# Substitutions in a nanobody against a Thermoprotei protein

Target, a metallo-beta-lactamase domain-containing protein from Thermoprotei (possibly a single domain): MKIVKFVLSPLHTNCYVIYSNVEAMAIDPGWPQGVEAIVKFLDDLGLKLKFVVATHGHFDHVLGVAKLKELTDFTFLTHVADLPLIKEAHVLARKLFNVSTSEVPEPDSYVVEGSELSLAGVKLKVLETPGHTMGSITLVGEDVAFTGDTLFKGTIGRVDFPHSSSKAMVESLRKLANLPKNTTLYPGHGEHTRLDEELLRNYYLRKALKKL

Starting nanobody, numbered sequentially along the chain: QVQLVESGGGLVQAGDSLRLSCAASGRTFSKYDMGWFRQALGKEREFVAVINRQGGVTYYTDSVKGRFTISRDNAKNTVYLQMNSLKPEDTAVYYCARNRFLRSVKPDLEEEYDYWGQGTQVTVSS

The two are predicted to dock like this:
Amino acid sequence: MKIVKFVLSPLHTNCYVIYSNVEAMAIDPGWPQGVEAIVKFLDDLGLKLKFVVATHGHFDHVLGVAKLKELTDFTFLTHVADLPLIKEAHVLARKLFNVSTSEVPEPDSYVVEGSELSLAGVKLKVLETPGHTMGSITLVGEDVAFTGDTLFKGTIGRVDFPHSSSKAMVESLRKLANLPKNTTLYPGHGEHTRLDEELLRNYYLRKALKKL
Amino acid sequence: QVQLVESGGGLVQAGDSLRLSCAASGRTFSKYDMGWFRQALGKEREFVAVINRQGGVTYYTDSVKGRFTISRDNAKNTVYLQMNSLKPEDTAVYYCARNRFLRSVKPDLEEEYDYWGQGTQVTVSS
Repeated sequence: MKIVKFVLSPLHTNCYVIYSNVEAMAIDPGWPQGVEAIVKFLDDLGLKLKFVVATHGHFDHVLGVAKLKELTDFTFLTHVADLPLIKEAHVLARKLFNVSTSEVPEPDSYVVEGSELSLAGVKLKVLETPGHTMGSITLVGEDVAFTGDTLFKGTIGRVDFPHSSSKAMVESLRKLANLPKNTTLYPGHGEHTRLDEELLRNYYLRKALKKL
Repeated sequence: QVQLVESGGGLVQAGDSLRLSCAASGRTFSKYDMGWFRQALGKEREFVAVINRQGGVTYYTDSVKGRFTISRDNAKNTVYLQMNSLKPEDTAVYYCARNRFLRSVKPDLEEEYDYWGQGTQVTVSS
């Protein structure tokens, strides 16, 4: 399994492209500008885009989906609890950044805790990790996890939105802490990191686990 | 109107493998998530596995994870259950079912499914 990062949106959202053999998936194609580069990358390598997965429904993780659907075919996946956020994403982008974007398409299928995504024999497992949003998920592969905006290098996701839950975040961070310690974390923003490093040095994670 | 017909059940020994098939009628098969349920004698029907309409997303009950594989072929209007390392506890009537909501939200709830096959018996002897 190979991982490539494209940084999209005014908020510098990490869009990950994951591929194995001739199949690929994209995680959080956050902005319409930049998705042509993803399609060119896929075409240059002869890759078929199978899935697009949103780790959560915030606008900067989903606004590239409509443009990407214009350029290529895929199955759009997310958790149903974030559907209201997905439906409002274009409105919020206009309000905050004065941009007009297409509405995000309705997801083709929903995922739940324990759902498995197959990519040319490579499997990613869905963990429900609510807190930042109630439909936040983490995708777990072999020695890797795509944590969206739940766990970052050196910090954790905000939980001060009306649609957030600080209680759910604590439970989700405990769930992530139980992953193998050598797991590489690929967050929705910033640099990738290791779970063992974050357990040692991430003040907010340690506080959530009561390990200060 | 949709008809679901299971086949491939039978009597096998513990540790054996068996493949169930479910043939679906009609032109709408590829629009729906499809599931397998099972019912042992004297017990309530229980969820086994579900596959999304495109075939790339699966979910299993814990007791079959790693042993059973759900798959589908939309060109043949067929869903399959490959059952490996069978145990006596897997003895049941197996039902194929179609999710009523196009997109399953709670895939382990029987109430999400609107059409059911007649079932096929699987018996695993020790």

All structures and binding changes here are computed predictions, not observations.

## 1. p.Ser104Arg

Binder Ser104, in CDR3, only grazes target Tyr110. Verdict on p.Ser104Arg?

Prediction: Strongly detrimental. The variant yields no reliable binding pose, perhaps because a long, charged side chain is hard to accommodate here. The starting design remains the reference, the best design so far.

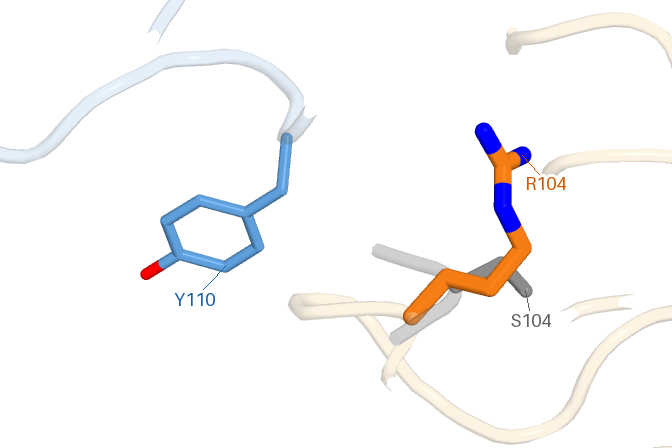
p.Ser104Arg laid onto the reference pose near target Tyr110, with the old side chain gray, the new one orange and target residues blue. In every panel, a dashed line is a polar contact in that particular model; the text counts only contacts that most of the models share.

## 2. p.Gly56Ser

Binder Gly56, in CDR2, forms a backbone-to-backbone hydrogen bond with target Ser118. What affinity change is expected for p.Gly56Ser?

Prediction: A large decrease, and no dependable pose emerges. Serine may sacrifice glycine's backbone freedom while offering little packing in return.

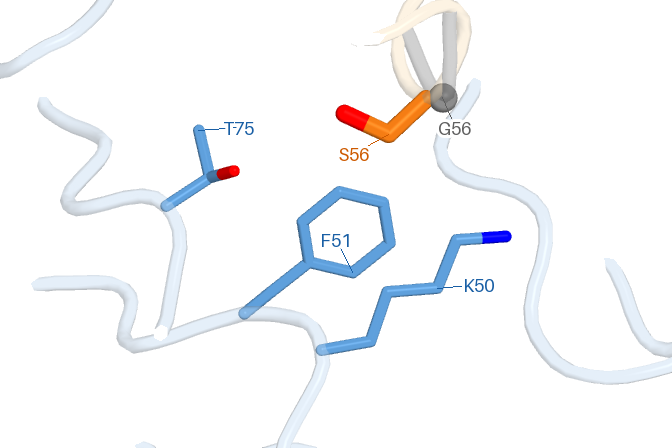
p.Gly56Ser laid onto the reference pose, with target Lys50, Phe51 and Thr75.

## 3. p.Asn52Ser

Binder Asn52, in CDR2, hydrogen-bonds to target Ser109. Does p.Asn52Ser improve affinity?

Prediction: No, affinity drops sharply, and the binder cannot be placed with confidence. The shorter serine may fall short of Ser109, a loss this particular design seems unable to absorb.

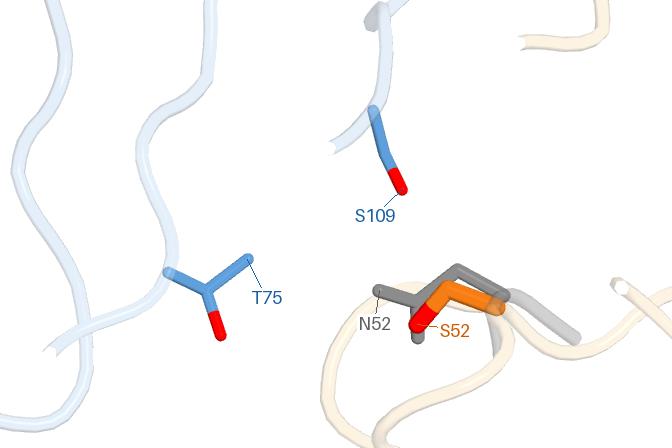
p.Asn52Ser with target Thr75 and Ser109.

## 4. p.Arg103Trp

Binder Arg103, in CDR3, hydrogen-bonds to the backbone of target Pro107 and lies against Asp108 and Tyr110. Verdict on p.Arg103Trp?

Prediction: Strongly detrimental, with no trustworthy pose. A rigid, neutral ring probably cannot replace arginine's reach and positive charge beside an acidic loop.

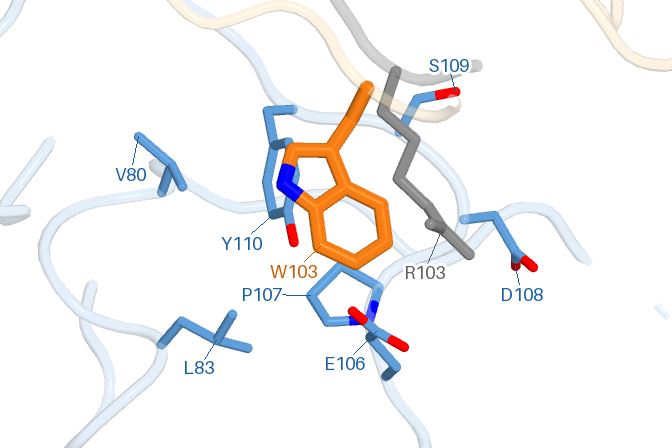
p.Arg103Trp laid onto the reference pose, with target Glu106, Pro107, Asp108 and Tyr110.

## 5. p.Arg53Lys

Binder Arg53, in CDR2, hydrogen-bonds to the backbone of target Asp108. What affinity change is expected for p.Arg53Lys?

Prediction: An increase, making this variant the reference. Lysine keeps the bond and the charge. Binder Val57 gains contact with target Phe51, and binder Val105 with target Tyr110, although binder Asn52 loses its bond to target Ser109. The slimmer side chain may let the loops settle closer.

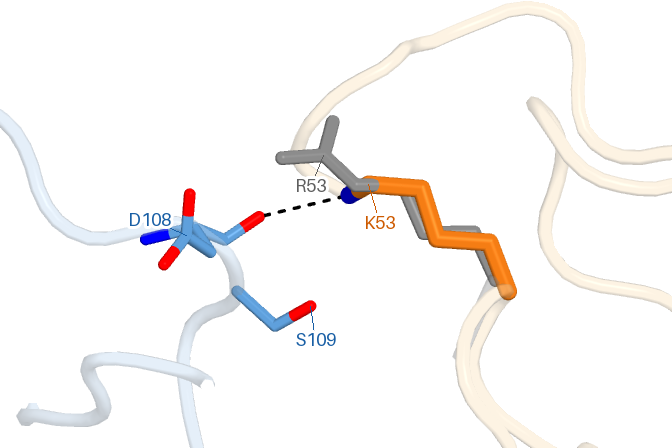
p.Arg53Lys with target Asp108 and Ser109.

## 6. p.Gly56Ile

Binder Gly56 meets the target through its backbone bond to Ser118. Does p.Gly56Ile improve affinity?

Prediction: Yes, affinity improves, and this variant becomes the reference. Isoleucine gives up that bond but rests against target Phe51 and Thr75. Binder Asn52 regains target Ser109, and binder Val57 trades target Phe51 for Val111. Covering this largely nonpolar strand surface probably repays the lost glycine flexibility, as serine could not.

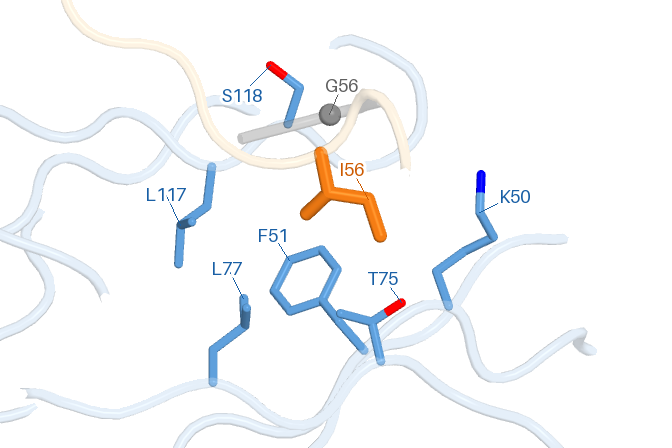
p.Gly56Ile with target Phe51, Thr75, Leu77 and Ser118.

## 7. p.Ile56Gln

Binder Ile56 sits against target Phe51 and Thr75. Verdict on p.Ile56Gln?

Prediction: Strongly detrimental. Glutamine still touches Phe51, hydrogen-bonds to target Thr75 and the Lys50 backbone, and restores the backbone bond to Ser118, while binder Val57 loses target Val111. Polar groups must shed water to bind, so these bonds may be worth less than the hydrophobic packing they replace.

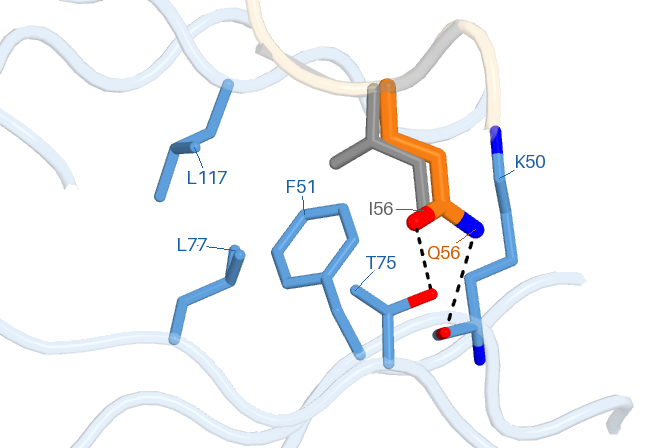
p.Ile56Gln with target Lys50, Phe51 and Thr75.

## 8. p.Arg103Phe

In the current reference, binder Arg103 forms a salt bridge with target Glu106, bonds to the Pro107 backbone and leans on Tyr110. What affinity change is expected for p.Arg103Phe?

Prediction: A large decrease. Phenylalanine retains only Tyr110. Binder Lys53 and Gln54 lose their bonds to target Ser109 and binder Val105 leaves target Val80, though Gln54 gains a bond to the target's Asp108 backbone. As with tryptophan, aromatic bulk seems a poor exchange for charge.

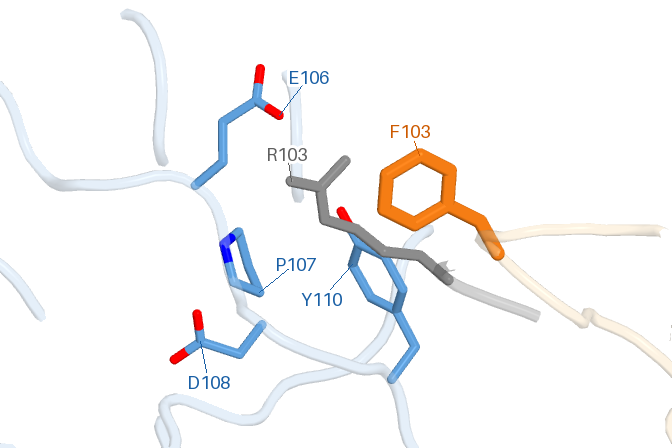
p.Arg103Phe with target Glu106, Pro107, Asp108 and Tyr110.

## 9. p.Ile56Leu

Binder Ile56 covers target Phe51 and Thr75. Does p.Ile56Leu improve affinity?

Prediction: No, affinity drops sharply. Leucine touches both residues and also target Lys50, so the contacts do not explain the fall. Shape may matter, since isoleucine branches nearer the backbone than its isomer does.

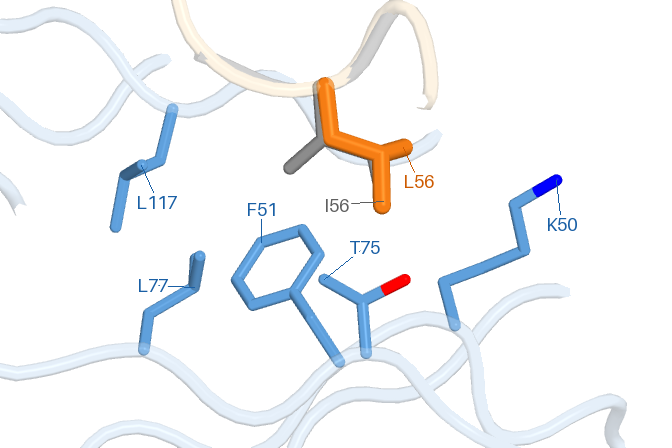
p.Ile56Leu with target Lys50, Phe51, Thr75 and Leu77.

## 10. p.Thr58Ile

Binder Thr58, in CDR2, pairs its backbone with that of target Glu116. Verdict on p.Thr58Ile?

Prediction: Detrimental. The backbone bond survives, but binder Gln54 loses its bond to target Ser109. Isoleucine finds no new packing, and threonine's hydroxyl may better suit the acidic neighbor.

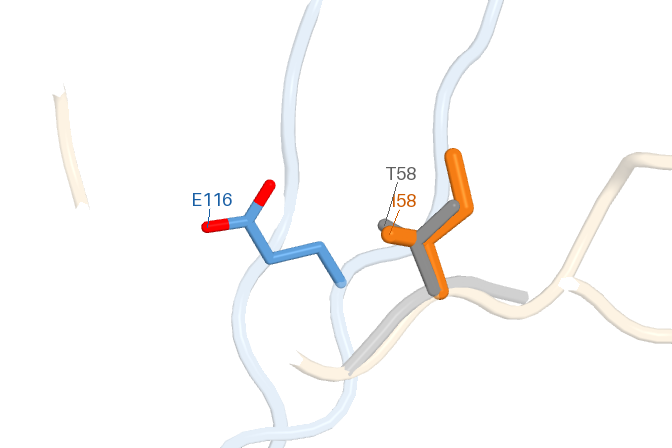
p.Thr58Ile with target Glu116.

## 11. p.Tyr59Pro

Binder Tyr59, in CDR2, lies against target Gly114. What affinity change is expected for p.Tyr59Pro?

Prediction: A large decrease, with no credible pose. Proline lacks an amide hydrogen and constrains the backbone, which could disturb the pairing of neighboring binder Thr58 with target Glu116.

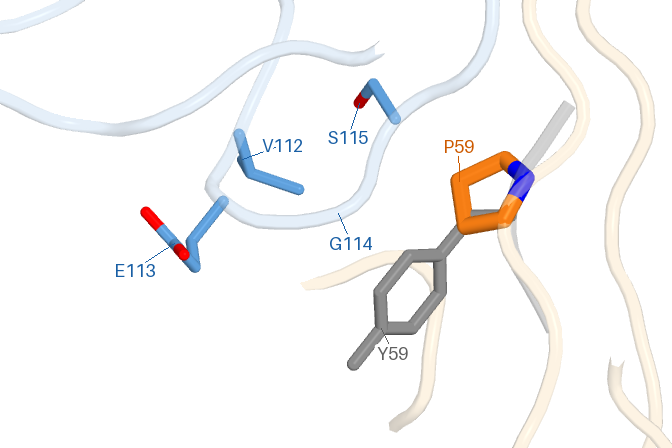
p.Tyr59Pro laid onto the reference pose, with target Val112, Glu113, Gly114 and Ser115.

## 12. p.Asn52Ser

Binder Asn52 hydrogen-bonds to target Ser109 in a reference that now carries Lys53 and Ile56. Does p.Asn52Ser improve affinity here?

Prediction: No, affinity is about steady, and the reference stands. Serine only brushes Ser109. The same substitution is very costly in the starting design, so the strengthened interface seems to depend less on this bond.

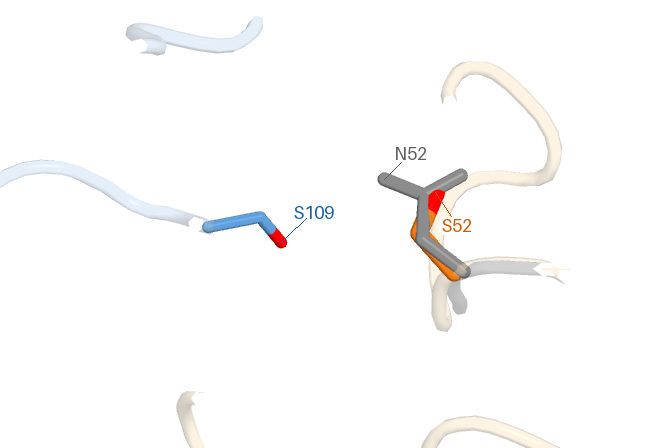
p.Asn52Ser with target Ser109.

## 13. p.Lys53Phe

Binder Lys53 hydrogen-bonds to target Ser109 and the Asp108 backbone. Verdict on p.Lys53Phe?

Prediction: Strongly detrimental. Phenylalanine touches Asp108 but makes neither bond, and binder Gln54 switches its hydrogen bond from target Ser109 to Thr75. This polar spot probably needs a donor, which lysine and arginine both supply.

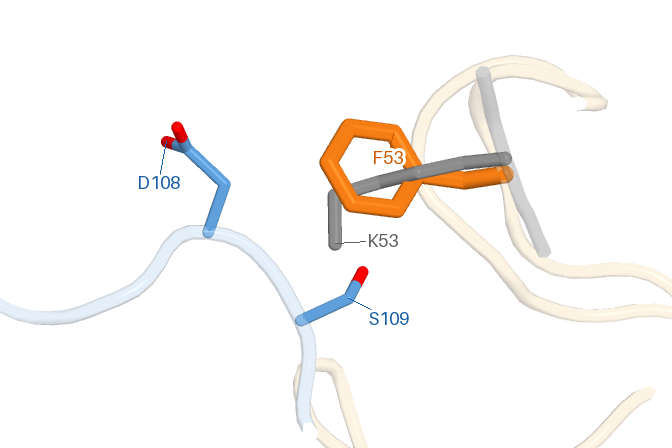
p.Lys53Phe with target Asp108 and Ser109.

## 14. p.Asn99His

Binder Asn99, in CDR3, has no persistent contact with the target. What affinity change is expected for p.Asn99His?

Prediction: A large decrease. Histidine makes no lasting contact either, yet binder Lys53 loses its bond to target Ser109. The effect is presumably indirect, perhaps through loop shape.

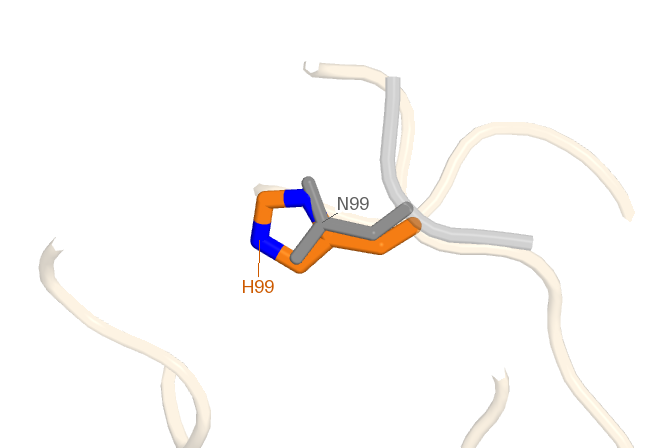
p.Asn99His, with no target residue close enough to be drawn.

## 15. p.Tyr59Leu

Binder Tyr59 rests on target Gly114. Does p.Tyr59Leu improve affinity?

Prediction: Yes, affinity improves, and this variant becomes the reference. Leucine touches the same glycine, so the contacts leave the gain unexplained. It may fit more compactly than tyrosine while, unlike proline, preserving a normal backbone.

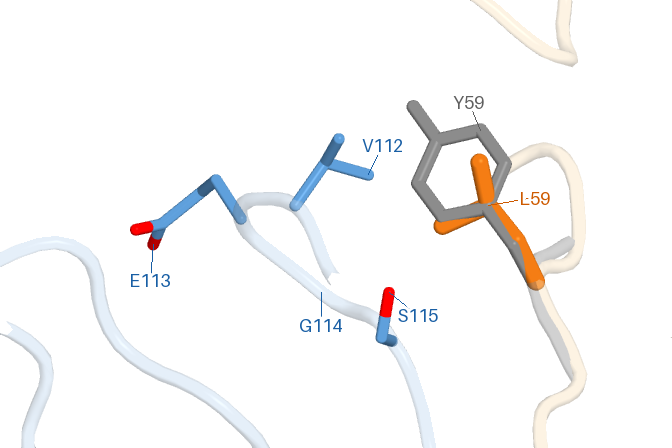
p.Tyr59Leu with target Val112, Glu113, Gly114 and Ser115.

## 16. p.Ile56Gly

Binder Ile56 now contacts target Lys50, Phe51 and Thr75. Verdict on p.Ile56Gly?

Prediction: Detrimental. The backbone bond to target Ser118 returns, but the side-chain packing disappears. Binder Asn52 loses target Ser109, and binder Val57 shifts from target Val111 back to Phe51. The reversal suggests that isoleucine still contributes alongside Leu59.

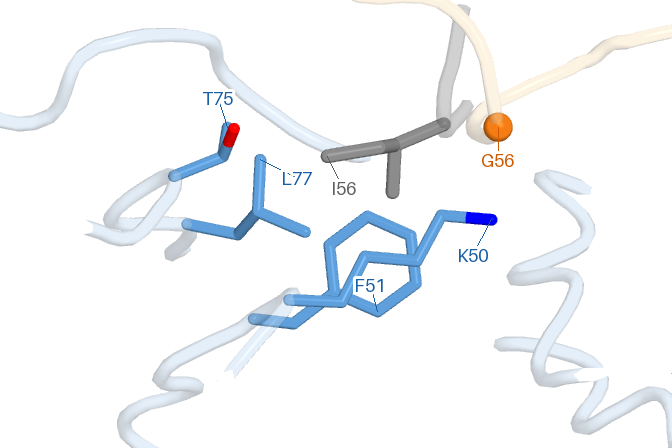
p.Ile56Gly with target Lys50, Phe51, Thr75 and Leu77.

## What does this target want from a binder?

The best design is variant 15, which combines p.Arg53Lys, p.Gly56Ile and p.Tyr59Leu. It has a confidently modelled interface and is predicted to bind far better than the starting nanobody.

Final sequence: QVQLVESGGGLVQAGDSLRLSCAASGRTFSKYDMGWFRQALGKEREFVAVINKQGIVTLYTDSVKGRFTISRDNAKNTVYLQMNSLKPEDTAVYYCARNRFLRSVKPDLEEEYDYWGQGTQVTVSS

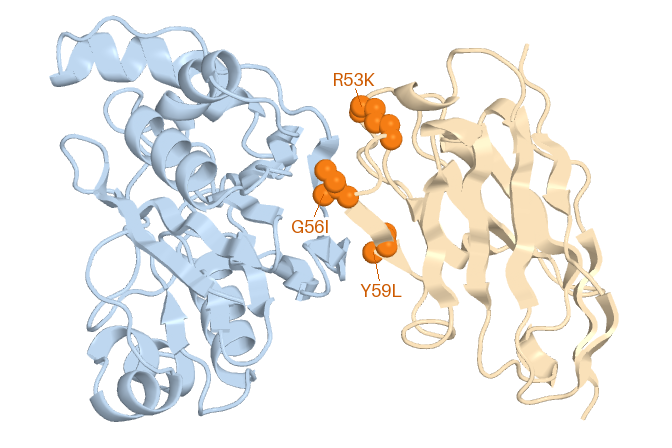
The whole final complex, with the target pale blue, the binder pale orange and side chains that differ from the start as orange spheres.

The predictions favor a CDR2 that is polar at one end and hydrophobic further along. Binder Asn52, Lys53 and Gln54 hydrogen-bond to target Ser109, with Lys53 also reaching the Asp108 backbone. Lysine is preferred at 53, while 52 tolerates serine only in the strengthened design. Binder Ile56 covers target Lys50, Phe51 and Thr75, and binder Val57 meets target Leu77, Val111 and Leu117. Threonine is favored at binder position 58, paired with the target's Glu116 backbone, and leucine at 59, over target Gly114.

In CDR3, the predictions favor Arg103, whose charge complements target Glu106. Binder Val105 contacts target Val80 and Tyr110, and binder Pro107 contacts target Val112. From the framework, Tyr60 and Lys65 meet target Glu116, though Lys65 also lies near the like charge of target Lys125. These four binder positions are untested, as are 54 and 57.

The predictions disfavor the aromatic rings tried at binder positions 53 and 103, isoleucine at 58, proline at 59, histidine at 99 and arginine at 104. At 56, serine, glutamine, leucine and glycine all fare poorly beside isoleucine, suggesting that a well-shaped hydrophobic side chain matters more there than extra hydrogen bonds.